# Nanobody recognition of the antitermination protein RfaH

The target is RfaH, a transcription antitermination protein, here from Bacteroidota. The binder is a nanobody, and numbering runs sequentially along each chain, without an antibody numbering scheme.

Target sequence: MNFIIGWYILYVKSRCEKKVYESLKDISLESFLPQTKTIKQWSDRKKIIVKPLFPSYVFVNVNSSLEFHKALSVNGACTYIRFGKEYARVTEKEINQLKLLIGDKNISDIETHAELPKIGEVKKITYGPLNGLDCEIIKADNHNKIIVRIDSLQQNIMATIPSYILSKTSII

Starting nanobody: EVQLQASGGGLVQAGGSLRLSCAASRSLYNAILMGWYRQAPGKQRELVASIFSNGYLDYPDSVKGRFAISRDNAENTVYLQMNSLKPEDTAVYYCNTKWPPGREFWGQGTQVTVSS

The site on the target combines strand residues, including Tyr11, Tyr57, Cys78, Thr79 and Gln155, with loop residues such as Lys13, Ser14, Phe54, Gly76, Ile81 and Phe83. All structures and binding effects described here are inferred by computation, and none has been measured. The starting nanobody, which has no reliable modelled position on the target, is the first running best.

## 1. F52Y and S53I

The paired CDR2 replacements F52Y and S53I are predicted to strengthen binding, and the candidate becomes the running best. A defined complex now appears. Binder Tyr52 lies against the target's Tyr11, Lys13 and Cys78 and hydrogen-bonds to the Ser14 backbone, while binder Ile53 meets target Thr79. The added hydroxyl and the larger nonpolar side chain may both help, but their contributions cannot be separated here.

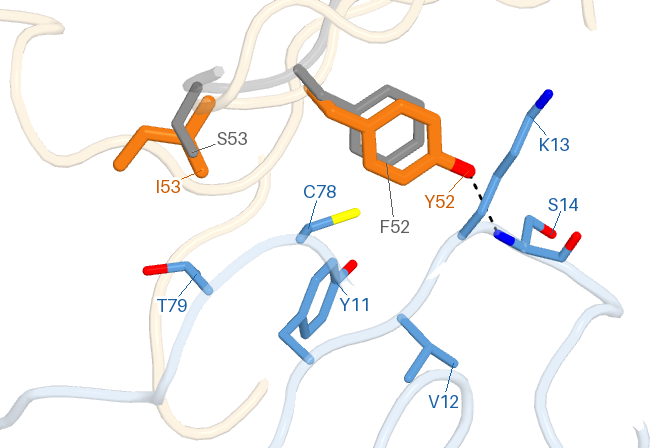
F52Y and S53I near target Tyr11, Lys13, Ser14, Cys78 and Thr79, with old side chains gray (overlaid on the new pose), new ones orange and target residues blue. Only one of the repeated predictions is pictured each time, with dashes for its possible hydrogen bonds; the text follows the consensus of the predictions, so the two can differ.

## 2. Y52F and Y56F

With Y52F and Y56F, predicted affinity falls sharply, so both tyrosines stay. Each replacement removes a CDR2 hydroxyl. Binder Tyr52 had bonded to the target's Ser14 backbone, and binder Tyr56 had rested on target Gly76 and Cys78. Although both rings remain, the candidate has no dependable pose, suggesting that at least one hydroxyl helps position the loop.

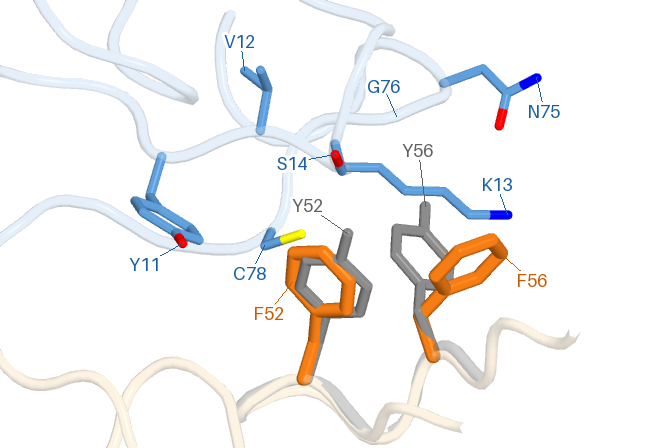
Y52F and Y56F overlaid on the earlier pose, near target Tyr11, Ser14, Gly76 and Cys78.

## 3. L33G and N54F

The combination of L33G in CDR1 and N54F in CDR2 is disfavored by the calculation and is set aside. Binder Leu33 only grazed the target's Tyr11, and binder Asn54 lay against target Cys78. The candidate cannot be placed with confidence, and either the deleted side chain or the added ring could be responsible.

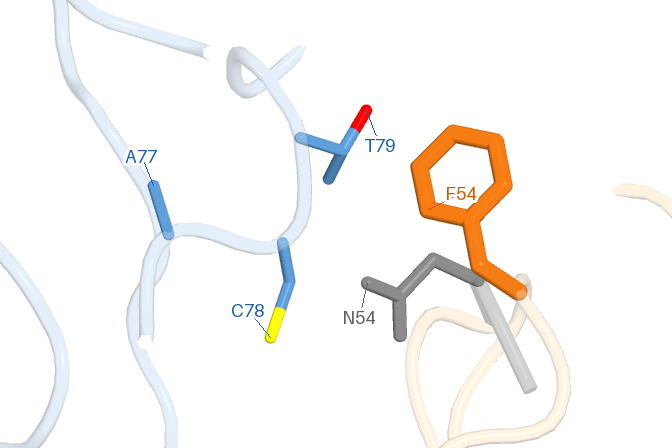
N54F overlaid on the earlier pose, beside target Ala77, Cys78 and Thr79.

## 4. G102L

G102L, in CDR3, gives a better predicted binder and is carried forward. Glycine made only glancing contact with the target's Tyr57 and Gln155. Leucine sits against both and also reaches target Phe54. Its branched hydrocarbon probably covers aromatic surface that glycine, lacking a side chain, leaves open.

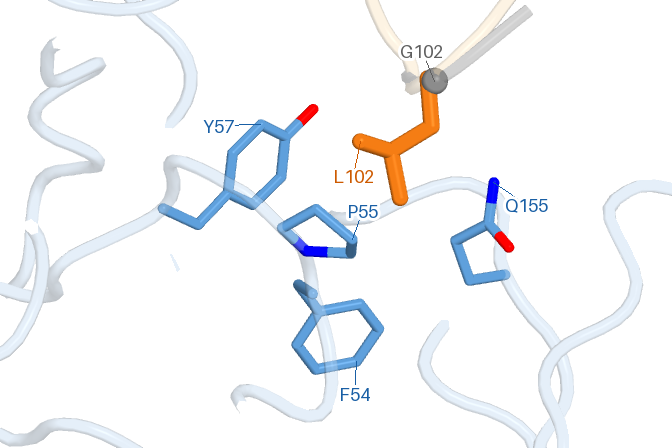
G102L among target Phe54, Pro55, Tyr57 and Gln155.

## 5. P101G

Predicted affinity rises with P101G, which joins the running best. In CDR3, proline contacted the target's Phe83 and Gln154, and its backbone hydrogen-bonded to Gln155. Glycine gives up that packing but makes backbone hydrogen bonds to both Tyr57 and Gln155 of the target. Its flexibility and free amide NH may let the main chain fit more closely. Nearby, binder Arg103 gains a salt bridge with target Glu115, while binder Pro100 loses contact with target Ile81.

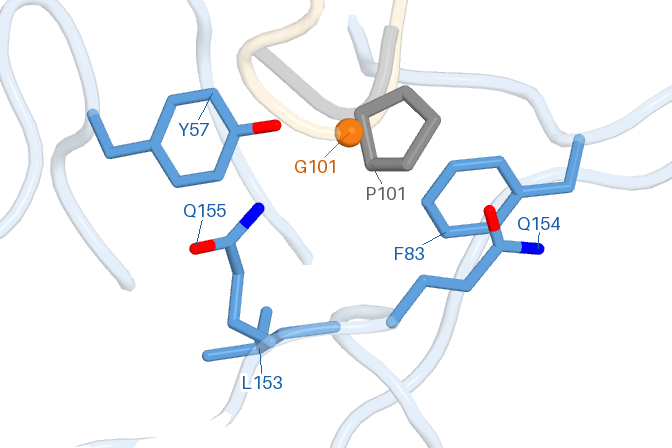
P101G near target Tyr57, Phe83, Gln154 and Gln155.

## 6. N54F

On its own, N54F is predicted to weaken binding greatly and is not kept. The contact between binder Asn54 and the target's Cys78 gives way to an uncertain pose. A phenyl ring may be too bulky here, or the CDR2 turn may need the backbone geometry that asparagine readily adopts.

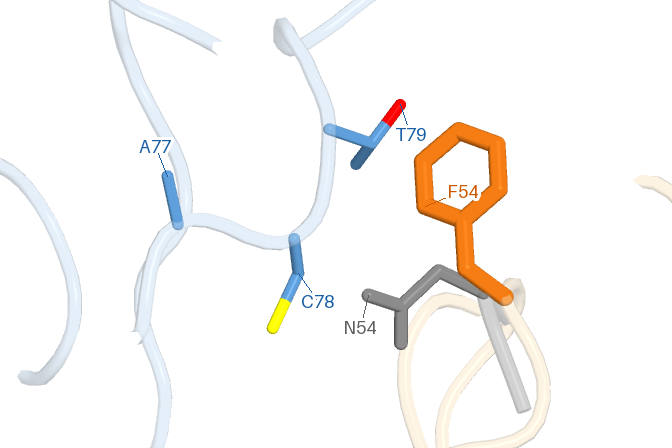
N54F overlaid on the earlier pose, next to target Ala77, Cys78 and Thr79.

## 7. Y52R

Y52R makes a much poorer predicted binder, and tyrosine is retained. Its ring fitted against the target's Tyr11, Lys13 and Cys78, with a hydrogen bond to the Ser14 backbone. With arginine, no convincing complex emerges. Arginine can donate hydrogen bonds, but it lacks the rigid aromatic ring and would bring a positive charge close to target Lys13.

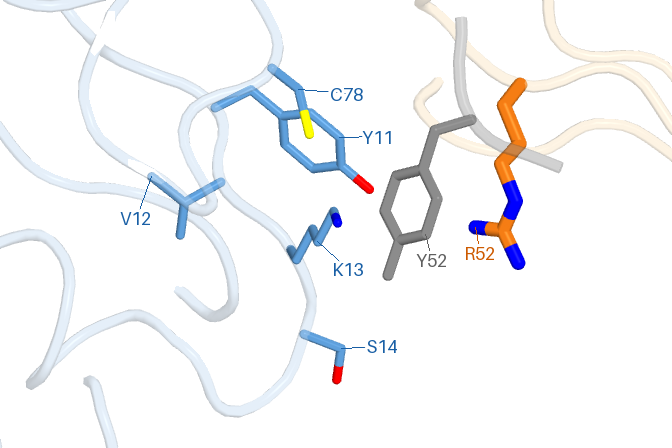
Y52R near target Tyr11, Lys13, Ser14 and Cys78.

## 8. I32L

The calculation favors I32L, and this CDR1 replacement enters the running best. Isoleucine contacted the target's Tyr11; leucine keeps that contact and adds target Ile81. Moving the branch point farther from the backbone apparently lets a side chain of the same size span both residues. The salt bridge from binder Arg103 to target Glu115 disappears, so the gain does not depend on it.

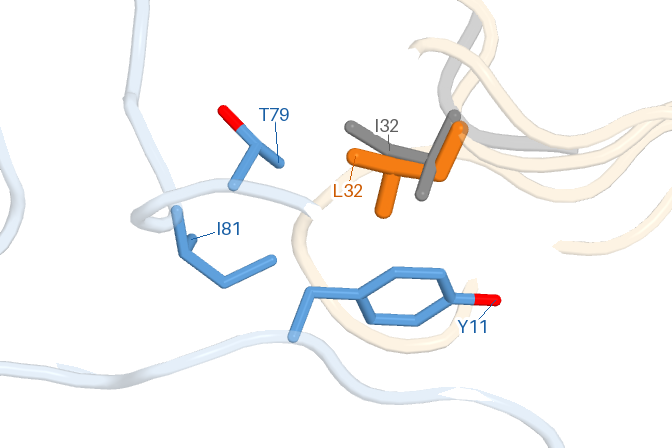
I32L beside target Tyr11, Thr79 and Ile81.

## 9. L102F

Predicted affinity falls steeply with L102F, so leucine remains. Leucine nestled against the target's Phe54, Tyr57 and Gln155. The candidate adopts another pose, in which binder Phe102 contacts target Thr91 and Glu94 and forms a backbone hydrogen bond to the latter. The larger, flat ring probably does not fit the space that suits leucine.

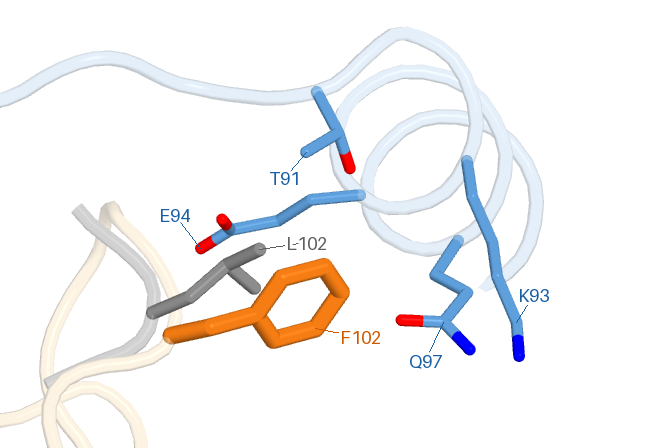
L102F near target Thr91, Lys93, Glu94 and Gln97, with the old binder overlaid on the new pose.

## 10. Y56K

Y56K is strongly disfavored by the calculation, leaving the running best as it is. There, binder Tyr56 lies against the target's Lys13, Gly76 and Cys78 and hydrogen-bonds to the Gly76 backbone. Lysine finds no consistent partner on the target. Loss of the ring and hydroxyl is a likely cause, perhaps compounded by repulsion from target Lys13.

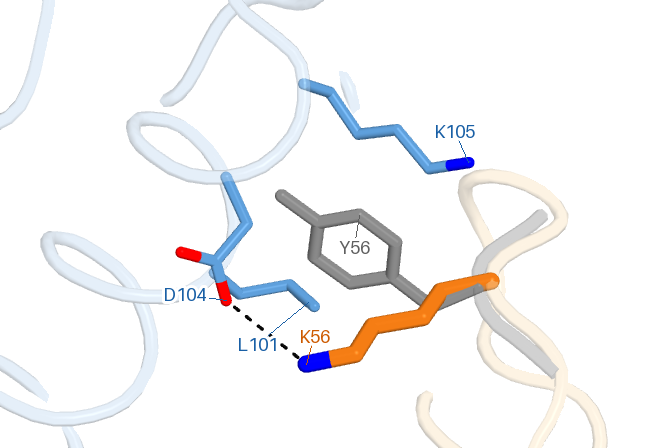
Y56K with target Leu101, Asp104 and Lys105, and the old binder overlaid on the new pose.

## 11. P100I

P100I, in CDR3, is a far poorer predicted binder and is dropped. Proline rested on the target's Phe83. Isoleucine instead meets target Phe54, Tyr57, Phe59, Val90, Glu94 and Leu98 in a different pose. Extensive contact at one residue evidently does not guarantee a better complex. Proline's constrained backbone may hold CDR3 in the shape that the original site requires.

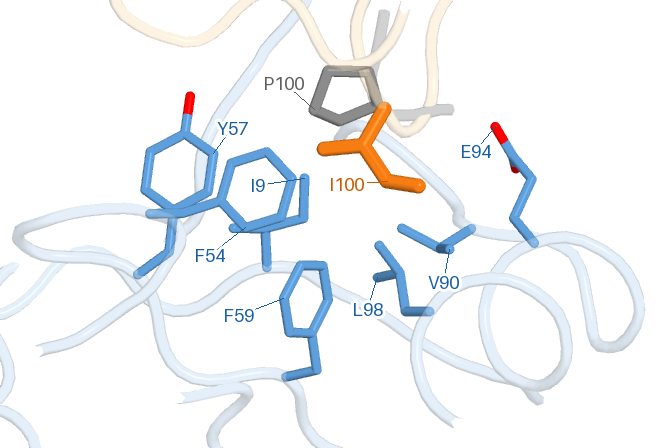
P100I near target Phe54, Tyr57, Phe59, Val90, Glu94 and Leu98, with the old binder overlaid on the new pose.

## 12. Y56S and P100V

Together, Y56S and P100V are predicted to weaken binding severely, and neither is adopted. Binder Ser56 has no lasting contact to replace those of tyrosine with the target's Lys13, Gly76 and Cys78. In an altered pose, binder Val100 leaves target Phe83 for Phe54, Phe59, Val90 and Leu98. The shift resembles the one with isoleucine, consistent with a shaping role for proline, though the short serine may also contribute.

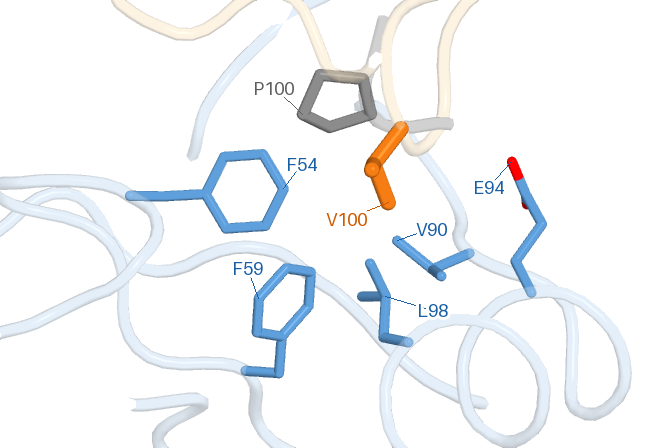
P100V near target Phe54, Phe59, Val90 and Leu98, with the old binder overlaid on the new pose.

## 13. N54G and G101Q

With N54G and G101Q, predicted affinity falls a long way, and the running best stands. Binder Gly54 keeps only a trace of asparagine's contact with the target's Cys78. Binder Gln101 preserves the backbone hydrogen bonds to target Tyr57 and Gln155, adds packing on Phe83 and Gln154, and hydrogen-bonds to Gln154. These contacts do not readily explain so large a loss, and neither replacement can be blamed alone.

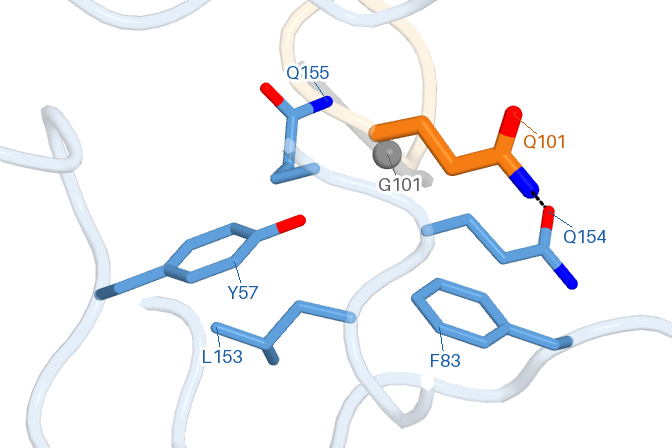
G101Q near target Tyr57, Phe83, Gln154 and Gln155.

## 14. Y52F and L102Q

The calculation disfavors Y52F with L102Q, so both are left behind. Binder Phe52 keeps the ring contacts with the target's Tyr11, Lys13 and Cys78 but cannot bond to Ser14. Binder Gln102 still meets target Tyr57 and Gln155, trading contact with Phe54 for a hydrogen bond to the Pro55 backbone. That new bond does not bring the pair level with the running best.

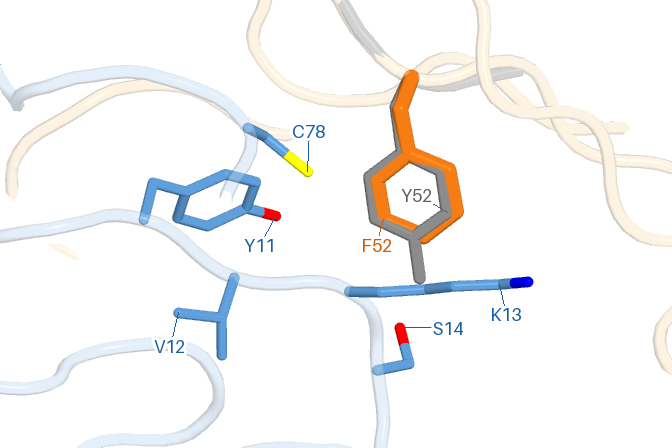
Y52F beside target Tyr11, Lys13, Ser14 and Cys78.

## 15. Y52F

Y52F alone yields a poorer predicted binder, and tyrosine again stays. The ring still contacts the target's Tyr11, Lys13 and Cys78, while the hydrogen bond to the Ser14 backbone is lost. This isolates the hydroxyl as useful, although the ring suffices to hold the site in this background. It also shows that the previous loss need not come from L102Q.

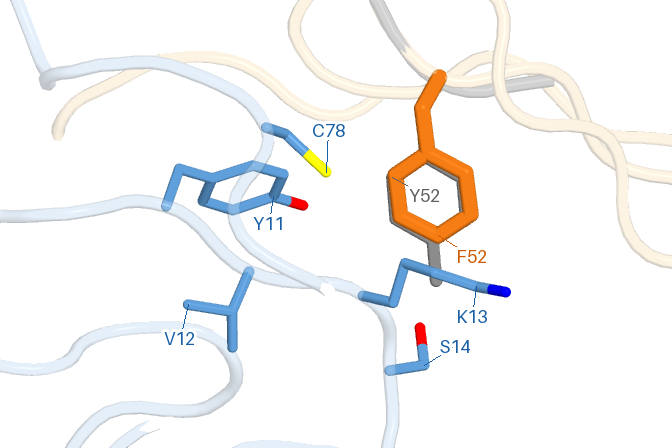
Y52F near target Tyr11, Lys13, Ser14 and Cys78.

## 16. Y56H

Y56H is predicted to weaken binding substantially and is not retained. Tyrosine's contacts with the target's Lys13, Gly76 and Cys78 give way to a poorly defined complex. Histidine is aromatic and can hydrogen-bond, but it is shorter and may be unable to cover this surface while reaching the Gly76 backbone.

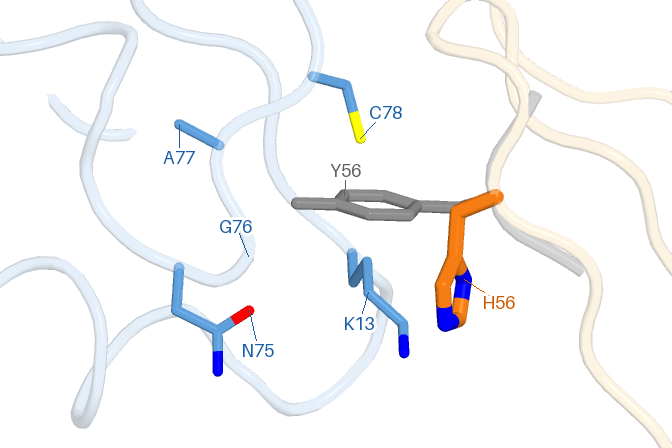
Y56H overlaid on the earlier pose, near target Lys13, Asn75, Gly76 and Cys78.

## 17. Y52G

Predicted affinity falls heavily with Y52G, and the running best is unchanged. Glycine removes both the ring that met the target's Tyr11, Lys13 and Cys78 and the hydroxyl that bonded to Ser14, and no trustworthy pose remains. The contrast with the milder loss for phenylalanine suggests that the ring anchors CDR2 and the hydroxyl refines the fit.

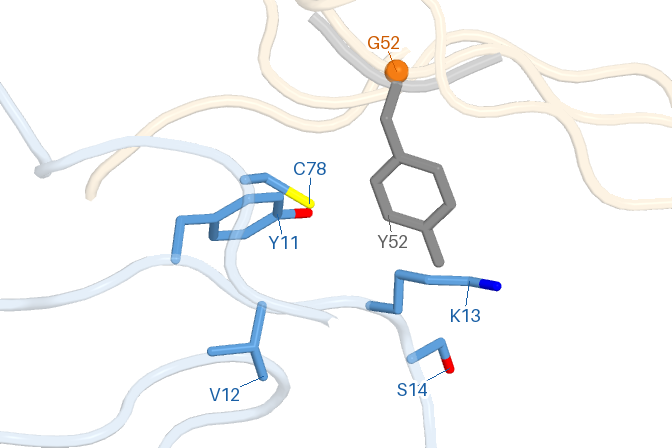
Y52G overlaid on the earlier pose, near target Tyr11, Lys13, Ser14 and Cys78.

## The resulting design

The best design overall is candidate 8, carrying I32L, F52Y, S53I, P101G and G102L. It is a far better predicted binder than the start, with a confidently modelled interface.

Final nanobody: EVQLQASGGGLVQAGGSLRLSCAASRSLYNALLMGWYRQAPGKQRELVASIYINGYLDYPDSVKGRFAISRDNAENTVYLQMNSLKPEDTAVYYCNTKWPGLREFWGQGTQVTVSS

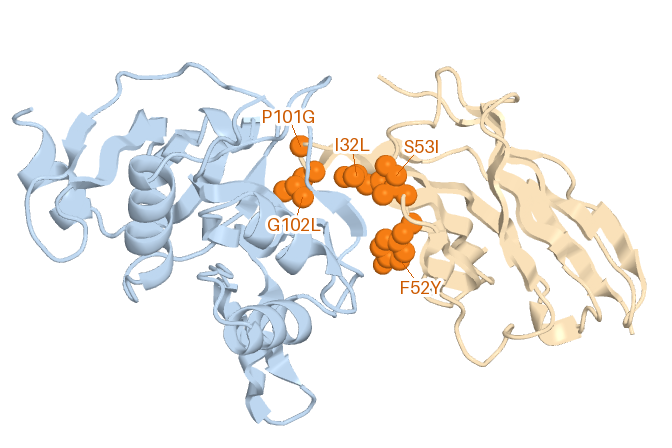
The final complex, with the target pale blue, the binder pale orange and side chains that differ from the start as orange spheres.

## What RfaH asks of a binder

In CDR2, the predictions favor tyrosines at binder positions 52 and 56. Their rings lie against the target's Lys13 and Cys78, and they hydrogen-bond to the backbone at Ser14 and Gly76, respectively. Between them, the binder's compact Asn54 suits target Cys78. Binder Ile53 covers target Thr79, although its benefit is never tested alone.

In CDR1 and CDR3, the predictions favor leucine at binder position 32, spanning target Tyr11 and Ile81, and at 102, against target Phe54, Tyr57 and Gln155. They also favor proline at binder position 100, on target Phe83, followed by a glycine whose backbone bonds to target Tyr57 and Gln155.

The calculations argue against positive charges or smaller side chains in place of either CDR2 tyrosine, phenylalanine at binder positions 54 or 102, and branched aliphatic residues in place of Pro100. Added contacts are no assurance of higher predicted affinity, especially when the nanobody leaves this site to make them.